# Substitutions in an antibody Fv against a Burkholderiaceae RNA-binding protein

The target is an RNA-binding protein from Burkholderiaceae: MAELLLINVEEHARDDEVGAFLTRYGFPLFDSIERVPAGIGDPIALLRFSTLSSVALYTLRARIDHMSWRGRSIRAHILPDRKV

The starting Fv, numbered sequentially along each chain, is: VH: EVQLVESGGGLVQPGGSLRLSCAASGFSLIGSFINWVRQAPGKGLEWVGEILVLPKSSTTHYAESVKGRFTISRDDSKNSLYLQMNSLKTEDTAVYYCARMEYSALLRYTGYNPADPWGQGTTVTVSS VL: DIVMTQTPLSLSVTPGQPASISCKSSQSLLDYNGEDLLNWVLQKPGQSPQRLIYEASNRLSGVPDRFSGSGSGTDFTLKISRVEAEDVGVYYCMQELDVYTFGQGTKLEIK

All structures and effects on binding described here are computed predictions, not measurements.

## 1. Light-chain E96Q

Light-chain E96Q, compared with the starting design, produces tighter predicted binding. In CDR-L3, Glu96 only grazes target Pro80 and Arg82, whereas Gln96 forms a backbone hydrogen bond with Arg82. Light-chain Tyr32 also gains packing against target Ile78. Since the new bond involves backbone, the neutral amide may help by letting the loop settle differently. This variant becomes the incumbent.

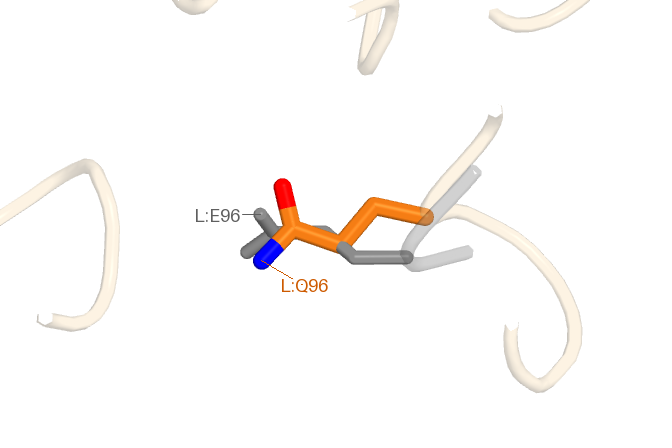
Light-chain E96Q, with the old side chain gray and the new one orange; target residues, blue in other close-ups, are too distant to appear. Only one of the repeated predictions is pictured each time, with dashes for its possible hydrogen bonds; the text goes by what most predictions agree on, which may be fewer bonds.

## 2. Heavy-chain G31D

If heavy-chain G31D is engineered into the incumbent, the target is expected to find it a looser partner. Gly31 of CDR-H1 lies at the fringe of target Val36 and Ile44. Aspartate packs against Val36, while heavy-chain Leu106 loses its packing with target Ile7. A carboxylate is probably a poor match for this aliphatic patch, and glycine stays.

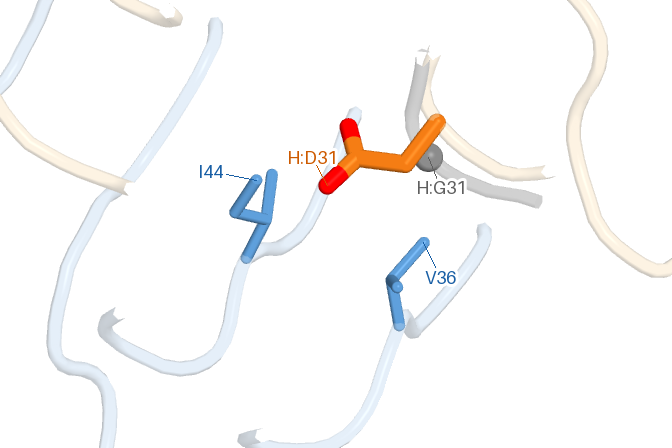
Heavy-chain G31D beside target Val36 and Ile44.

## 3. Heavy-chain Y103F

The predicted affinity of the heavy-chain Y103F variant, set against the incumbent, comes out about even. Tyr103 of CDR-H3 hydrogen-bonds to target His77 and lies against His77, Leu79 and Pro80. Phenylalanine keeps only the Leu79 and Pro80 contacts, which suggests that the hydroxyl adds little net benefit. Tyrosine is retained.

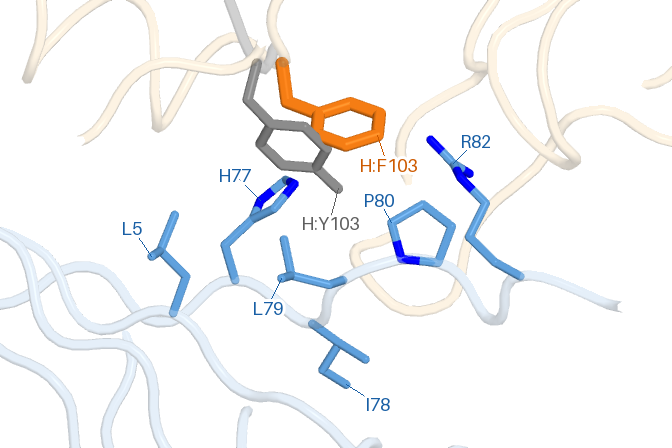
Heavy-chain Y103F with target His77, Leu79 and Pro80.

## 4. Heavy-chain P55T and Y103F, light-chain Y32G

In models of the complex, the variant carrying heavy-chain P55T and Y103F with light-chain Y32G binds less favorably than the incumbent. In CDR-H2, Thr55 trades proline's packing against target Val36 for a hydrogen bond to the Arg35 backbone. Phe103 again gives up target His77.

In CDR-L1, Tyr32 covers target Ser54, Val55, Tyr58 and Ile78, whereas glycine scarcely reaches Tyr58. Y103F alone is neutral, so suspicion falls on the other two substitutions, whose effects are not separated. None is kept.

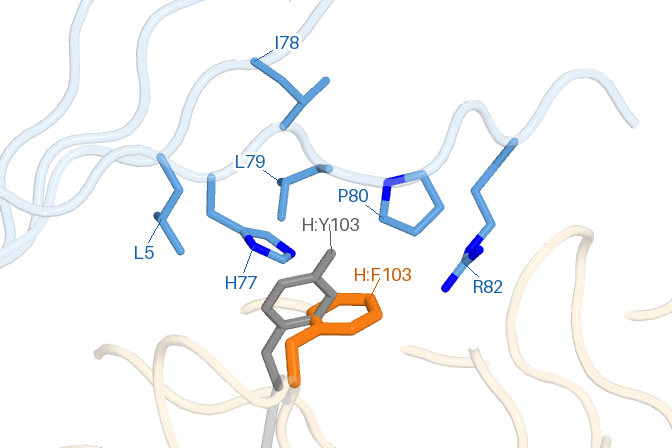
Heavy-chain Y103F, one substitution of this step, near target His77, Leu79 and Pro80.

## 5. Light-chain V99I

The substitution light-chain V99I is made, and the computed outcome for binding is essentially no change. At this CDR-L3 position, valine and isoleucine both merely brush target Arg82. The extra carbon apparently finds nothing to rest against, and the incumbent stands.

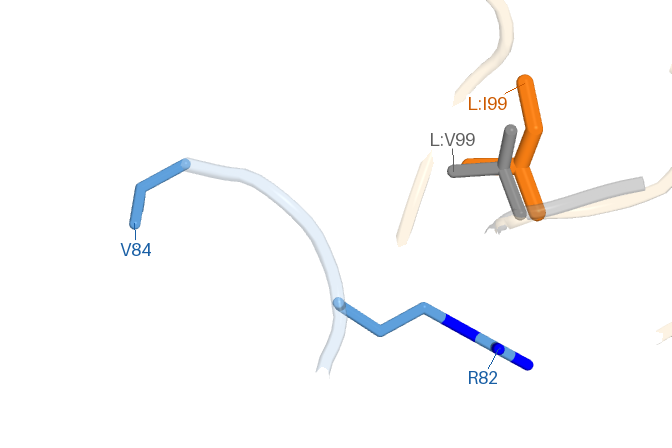
Light-chain V99I near target Arg82 and Val84.

## 6. Heavy-chain P55V and A105W, light-chain Y32G

The variant combining heavy-chain P55V and A105W with light-chain Y32G is predicted to bind the target far worse. Val55 makes only glancing contacts where proline rests on target Val36. In CDR-H3, Trp105 extends alanine's contact with target His77 to Leu5 and Leu79. Gly32 again uncovers the target helix.

Elsewhere, heavy-chain Lys67 reaches target Val84, and heavy-chain Tyr103 hydrogen-bonds to target Arg82. Light-chain Asn33, however, loses its hydrogen bond to target His77 and its packing with Arg61 and Ile78. The bulky indole may displace it, although no substitution is isolated here. All are discarded.

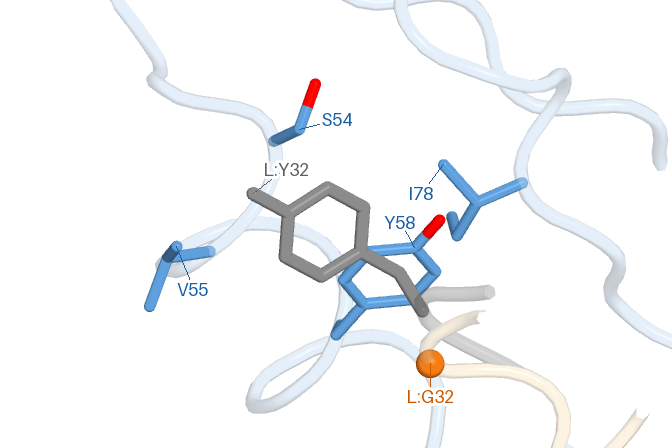
Light-chain Y32G facing target Ser54, Val55, Tyr58 and Ile78.

## 7. Heavy-chain Y103E

Heavy-chain Y103E, compared with the incumbent, produces looser modelled binding. Glutamate keeps contact with target Leu79 and forms a salt bridge with Arg82, but surrenders His77 and Pro80. Light-chain Tyr32 and Asn33 also lose packing with target Tyr58 and Arg61, respectively. Because phenylalanine is tolerated, the aromatic ring seems to supply something a charge pair cannot replace. Tyrosine stays.

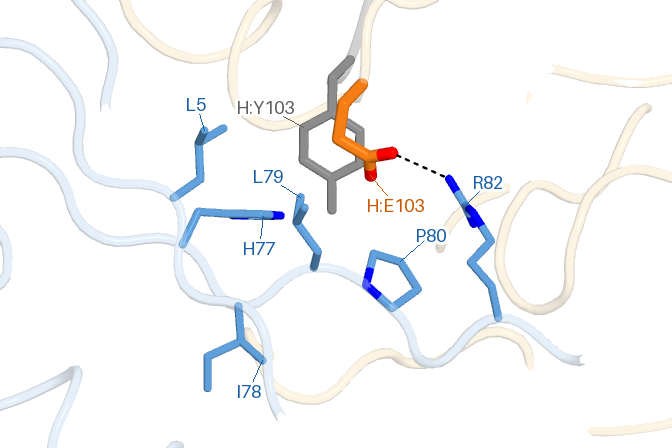
Heavy-chain Y103E among target His77, Leu79, Pro80 and Arg82.

## 8. Light-chain D31I

If light-chain D31I is introduced, the target is predicted to find the Fv a far looser partner. Both side chains only skim target His77, so direct contacts do not explain the loss. The neighbors shift, however: light-chain Tyr32 leaves target Ser54 and Val55 and picks up Arg61, to which light-chain Asn33 loses its hydrogen bond. Asp31 plausibly holds CDR-L1 in shape, and it is retained.

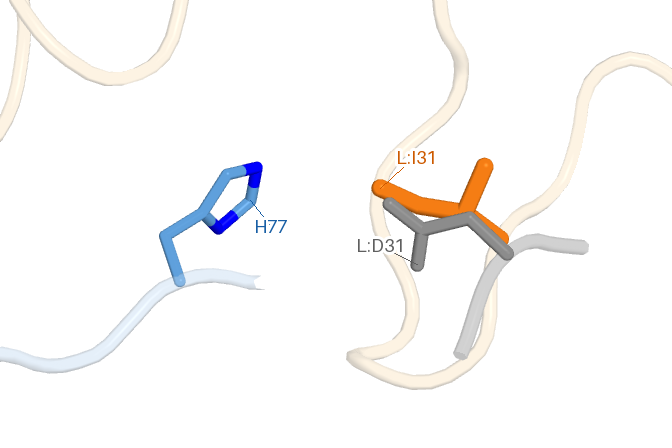
Light-chain D31I beside target His77.

## 9. Light-chain V99L

The computed affinity of the light-chain V99L variant, set against the incumbent, comes out ahead. Leucine packs against target Arg82, which valine and isoleucine hardly reach. Leucine and isoleucine are isomers, so shape is the likely cause: branching farther from the backbone may bring the methyl groups against arginine's long side chain. V99L is carried forward.

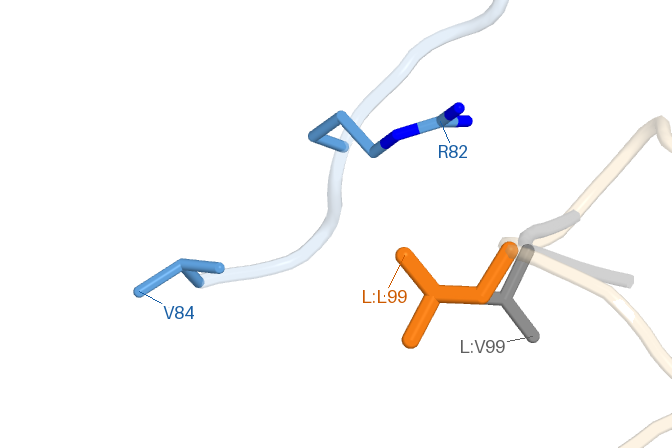
Light-chain V99L near target Arg82 and Val84.

## 10. Light-chain G34D

In the modelled complex, the light-chain G34D variant binds more favorably than the incumbent. Gly34 of CDR-L1 has no lasting target contact, whereas aspartate packs against target Tyr58 and hydrogen-bonds to it. Heavy-chain Tyr103 also gains packing with target His77. A carboxylate is a good acceptor for a phenolic hydroxyl, which probably accounts for the benefit. G34D joins the incumbent.

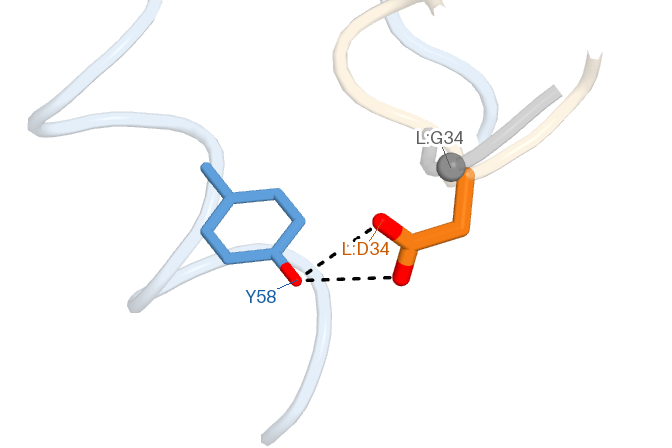
Light-chain G34D beside target Tyr58.

## 11. Heavy-chain G31Y, light-chain N33I and D34W

Heavy-chain G31Y and light-chain N33I and D34W are made together, and the predicted outcome for binding is a steep decline. The Fv cannot be placed reliably on the target, so its new contacts are unknown.

In the incumbent, Asn33 hydrogen-bonds to target Arg61, His77 and the Ile78 backbone, which an isoleucine side chain cannot do. Trp34 removes the carboxylate that engages target Tyr58, and Tyr31 adds bulk near target Val36 and Ile44. Any of these could contribute, and none is kept.

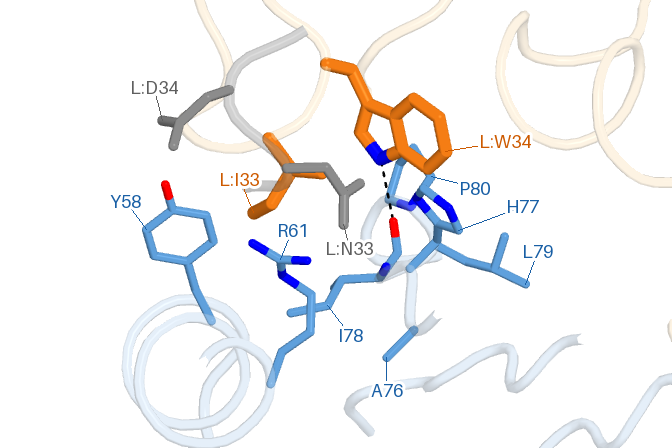
Light-chain N33I and D34W with target Tyr58, Arg61, His77 and Ile78.

## 12. Heavy-chain P114N

The heavy-chain P114N variant is expected to bind the target about as well as the incumbent. Neither residue at this CDR-H3 position makes a persistent target contact. Heavy-chain Tyr103 loses its packing with target His77 at no evident cost. The incumbent is unchanged.

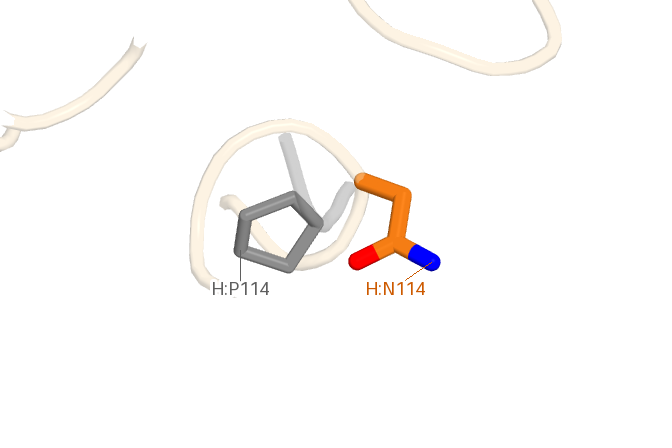
Heavy-chain P114N, with no target residue near enough to draw.

## 13. Heavy-chain A115E

Heavy-chain A115E, compared with the incumbent, produces roughly equivalent predicted binding. This CDR-H3 position stays clear of the target as either alanine or glutamate, so the added charge presumably has no partner there. Alanine remains.

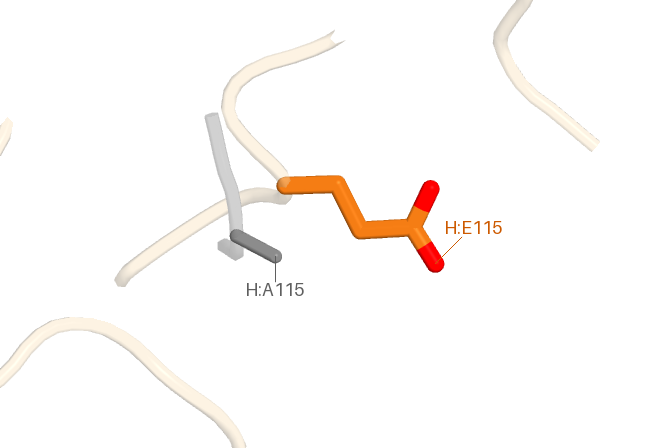
Heavy-chain A115E, with no target residue in drawing range.

## 14. Heavy-chain S104G and P114N, light-chain Y32F

If heavy-chain S104G and P114N and light-chain Y32F are engineered together, the target is predicted to find the Fv a tighter partner. Phe32 preserves tyrosine's packing against target Ser54, Val55, Tyr58 and Ile78. Neither CDR-H3 position steadily contacts the target, before or after.

The differences lie elsewhere in the heavy chain. Leu54 gains packing with target Leu46, and Thr110 forms a backbone-to-backbone hydrogen bond with target Gly41. Tyr103 exchanges its packing against target His77 and Leu79 for a hydrogen bond to Arg82. A more flexible CDR-H3 may permit this rearrangement, but P114N alone is neutral and the others are not tested singly. All three are carried forward.

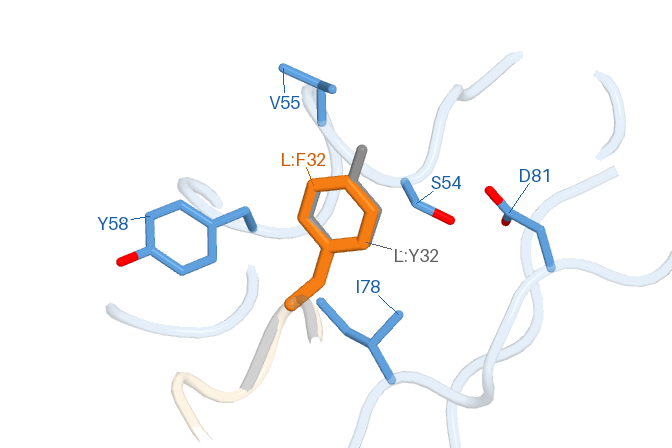
Light-chain Y32F facing target Ser54, Val55, Tyr58 and Ile78.

## 15. Heavy-chain S57Y, light-chain F32H and L99F

The modelled affinity of the variant with heavy-chain S57Y and light-chain F32H and L99F comes out behind that of the incumbent. In CDR-H2, Tyr57 replaces serine's hydrogen bond to target Glu34 with packing, and heavy-chain Lys56 also settles against that glutamate. His32 keeps target Ser54, Val55 and Ile78 but loses Tyr58, while Phe99 meets target Arg82 as leucine does. The lost hydrogen bond and the smaller, more polar ring at position 32 are both plausible causes. The set is discarded.

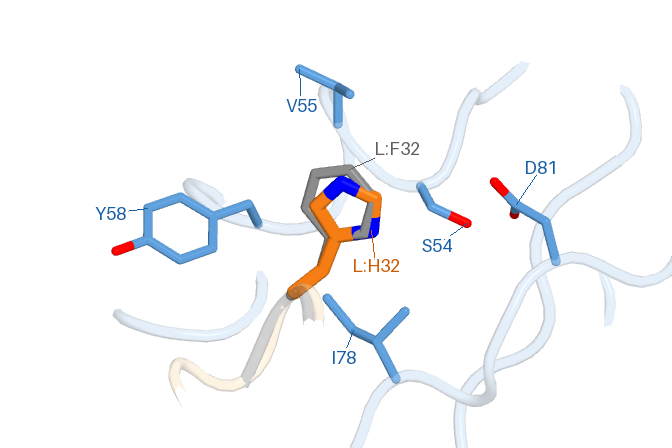
Light-chain F32H facing target Ser54, Val55, Tyr58 and Ile78.

## The resulting design

The best design is that of step 14, predicted to bind far better than the start. It carries light-chain Y32F, G34D, E96Q and V99L with heavy-chain S104G and P114N.

Its sequence is: VH: EVQLVESGGGLVQPGGSLRLSCAASGFSLIGSFINWVRQAPGKGLEWVGEILVLPKSSTTHYAESVKGRFTISRDDSKNSLYLQMNSLKTEDTAVYYCARMEYGALLRYTGYNNADPWGQGTTVTVSS VL: DIVMTQTPLSLSVTPGQPASISCKSSQSLLDFNDEDLLNWVLQKPGQSPQRLIYEASNRLSGVPDRFSGSGSGTDFTLKISRVEAEDVGVYYCMQQLDLYTFGQGTKLEIK

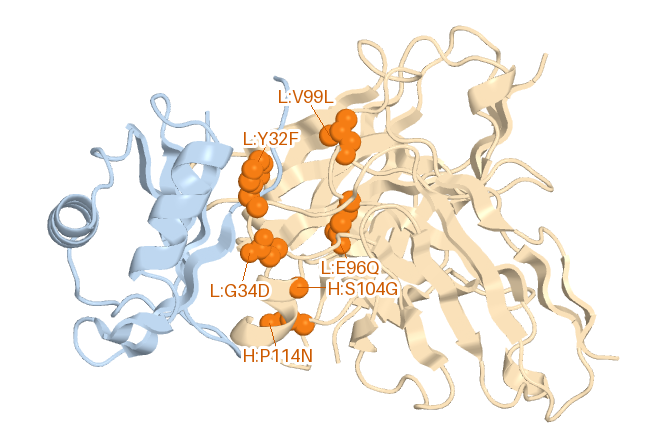
The final complex, with the target pale blue, the Fv pale orange and side chains that differ from the start as orange spheres.

## What the target asks of a binder

Against the target helix and neighboring strand, the predictions favor a closely fitted CDR-L1. Light-chain position 32 takes phenylalanine or tyrosine, Asn33 hydrogen-bonds to target Arg61, His77 and Ile78, and Asp34 engages target Tyr58. Light-chain Asp31 appears to support them.

Around target Arg82, they favor light-chain Gln96 and Leu99 and an aromatic ring at heavy-chain position 103. Heavy-chain Glu50 and light-chain Asp98, never varied, form salt bridges with target Arg82 and Lys83, respectively. Heavy-chain Leu54, Pro55 and Leu106 supply nonpolar packing on the target strands, while heavy-chain Ser57, Thr59 and Tyr109 hydrogen-bond to target Glu34, Arg48 and Arg75 in turn.

The predictions disfavor aspartate at heavy-chain position 31, glutamate at heavy-chain position 103 and isoleucine at light-chain position 31. With less certainty, since the evidence comes from combined substitutions, they also disfavor glycine or histidine at light-chain position 32, loss of the polar pair at light-chain positions 33 and 34, and bulky rings at heavy-chain positions 57 and 105.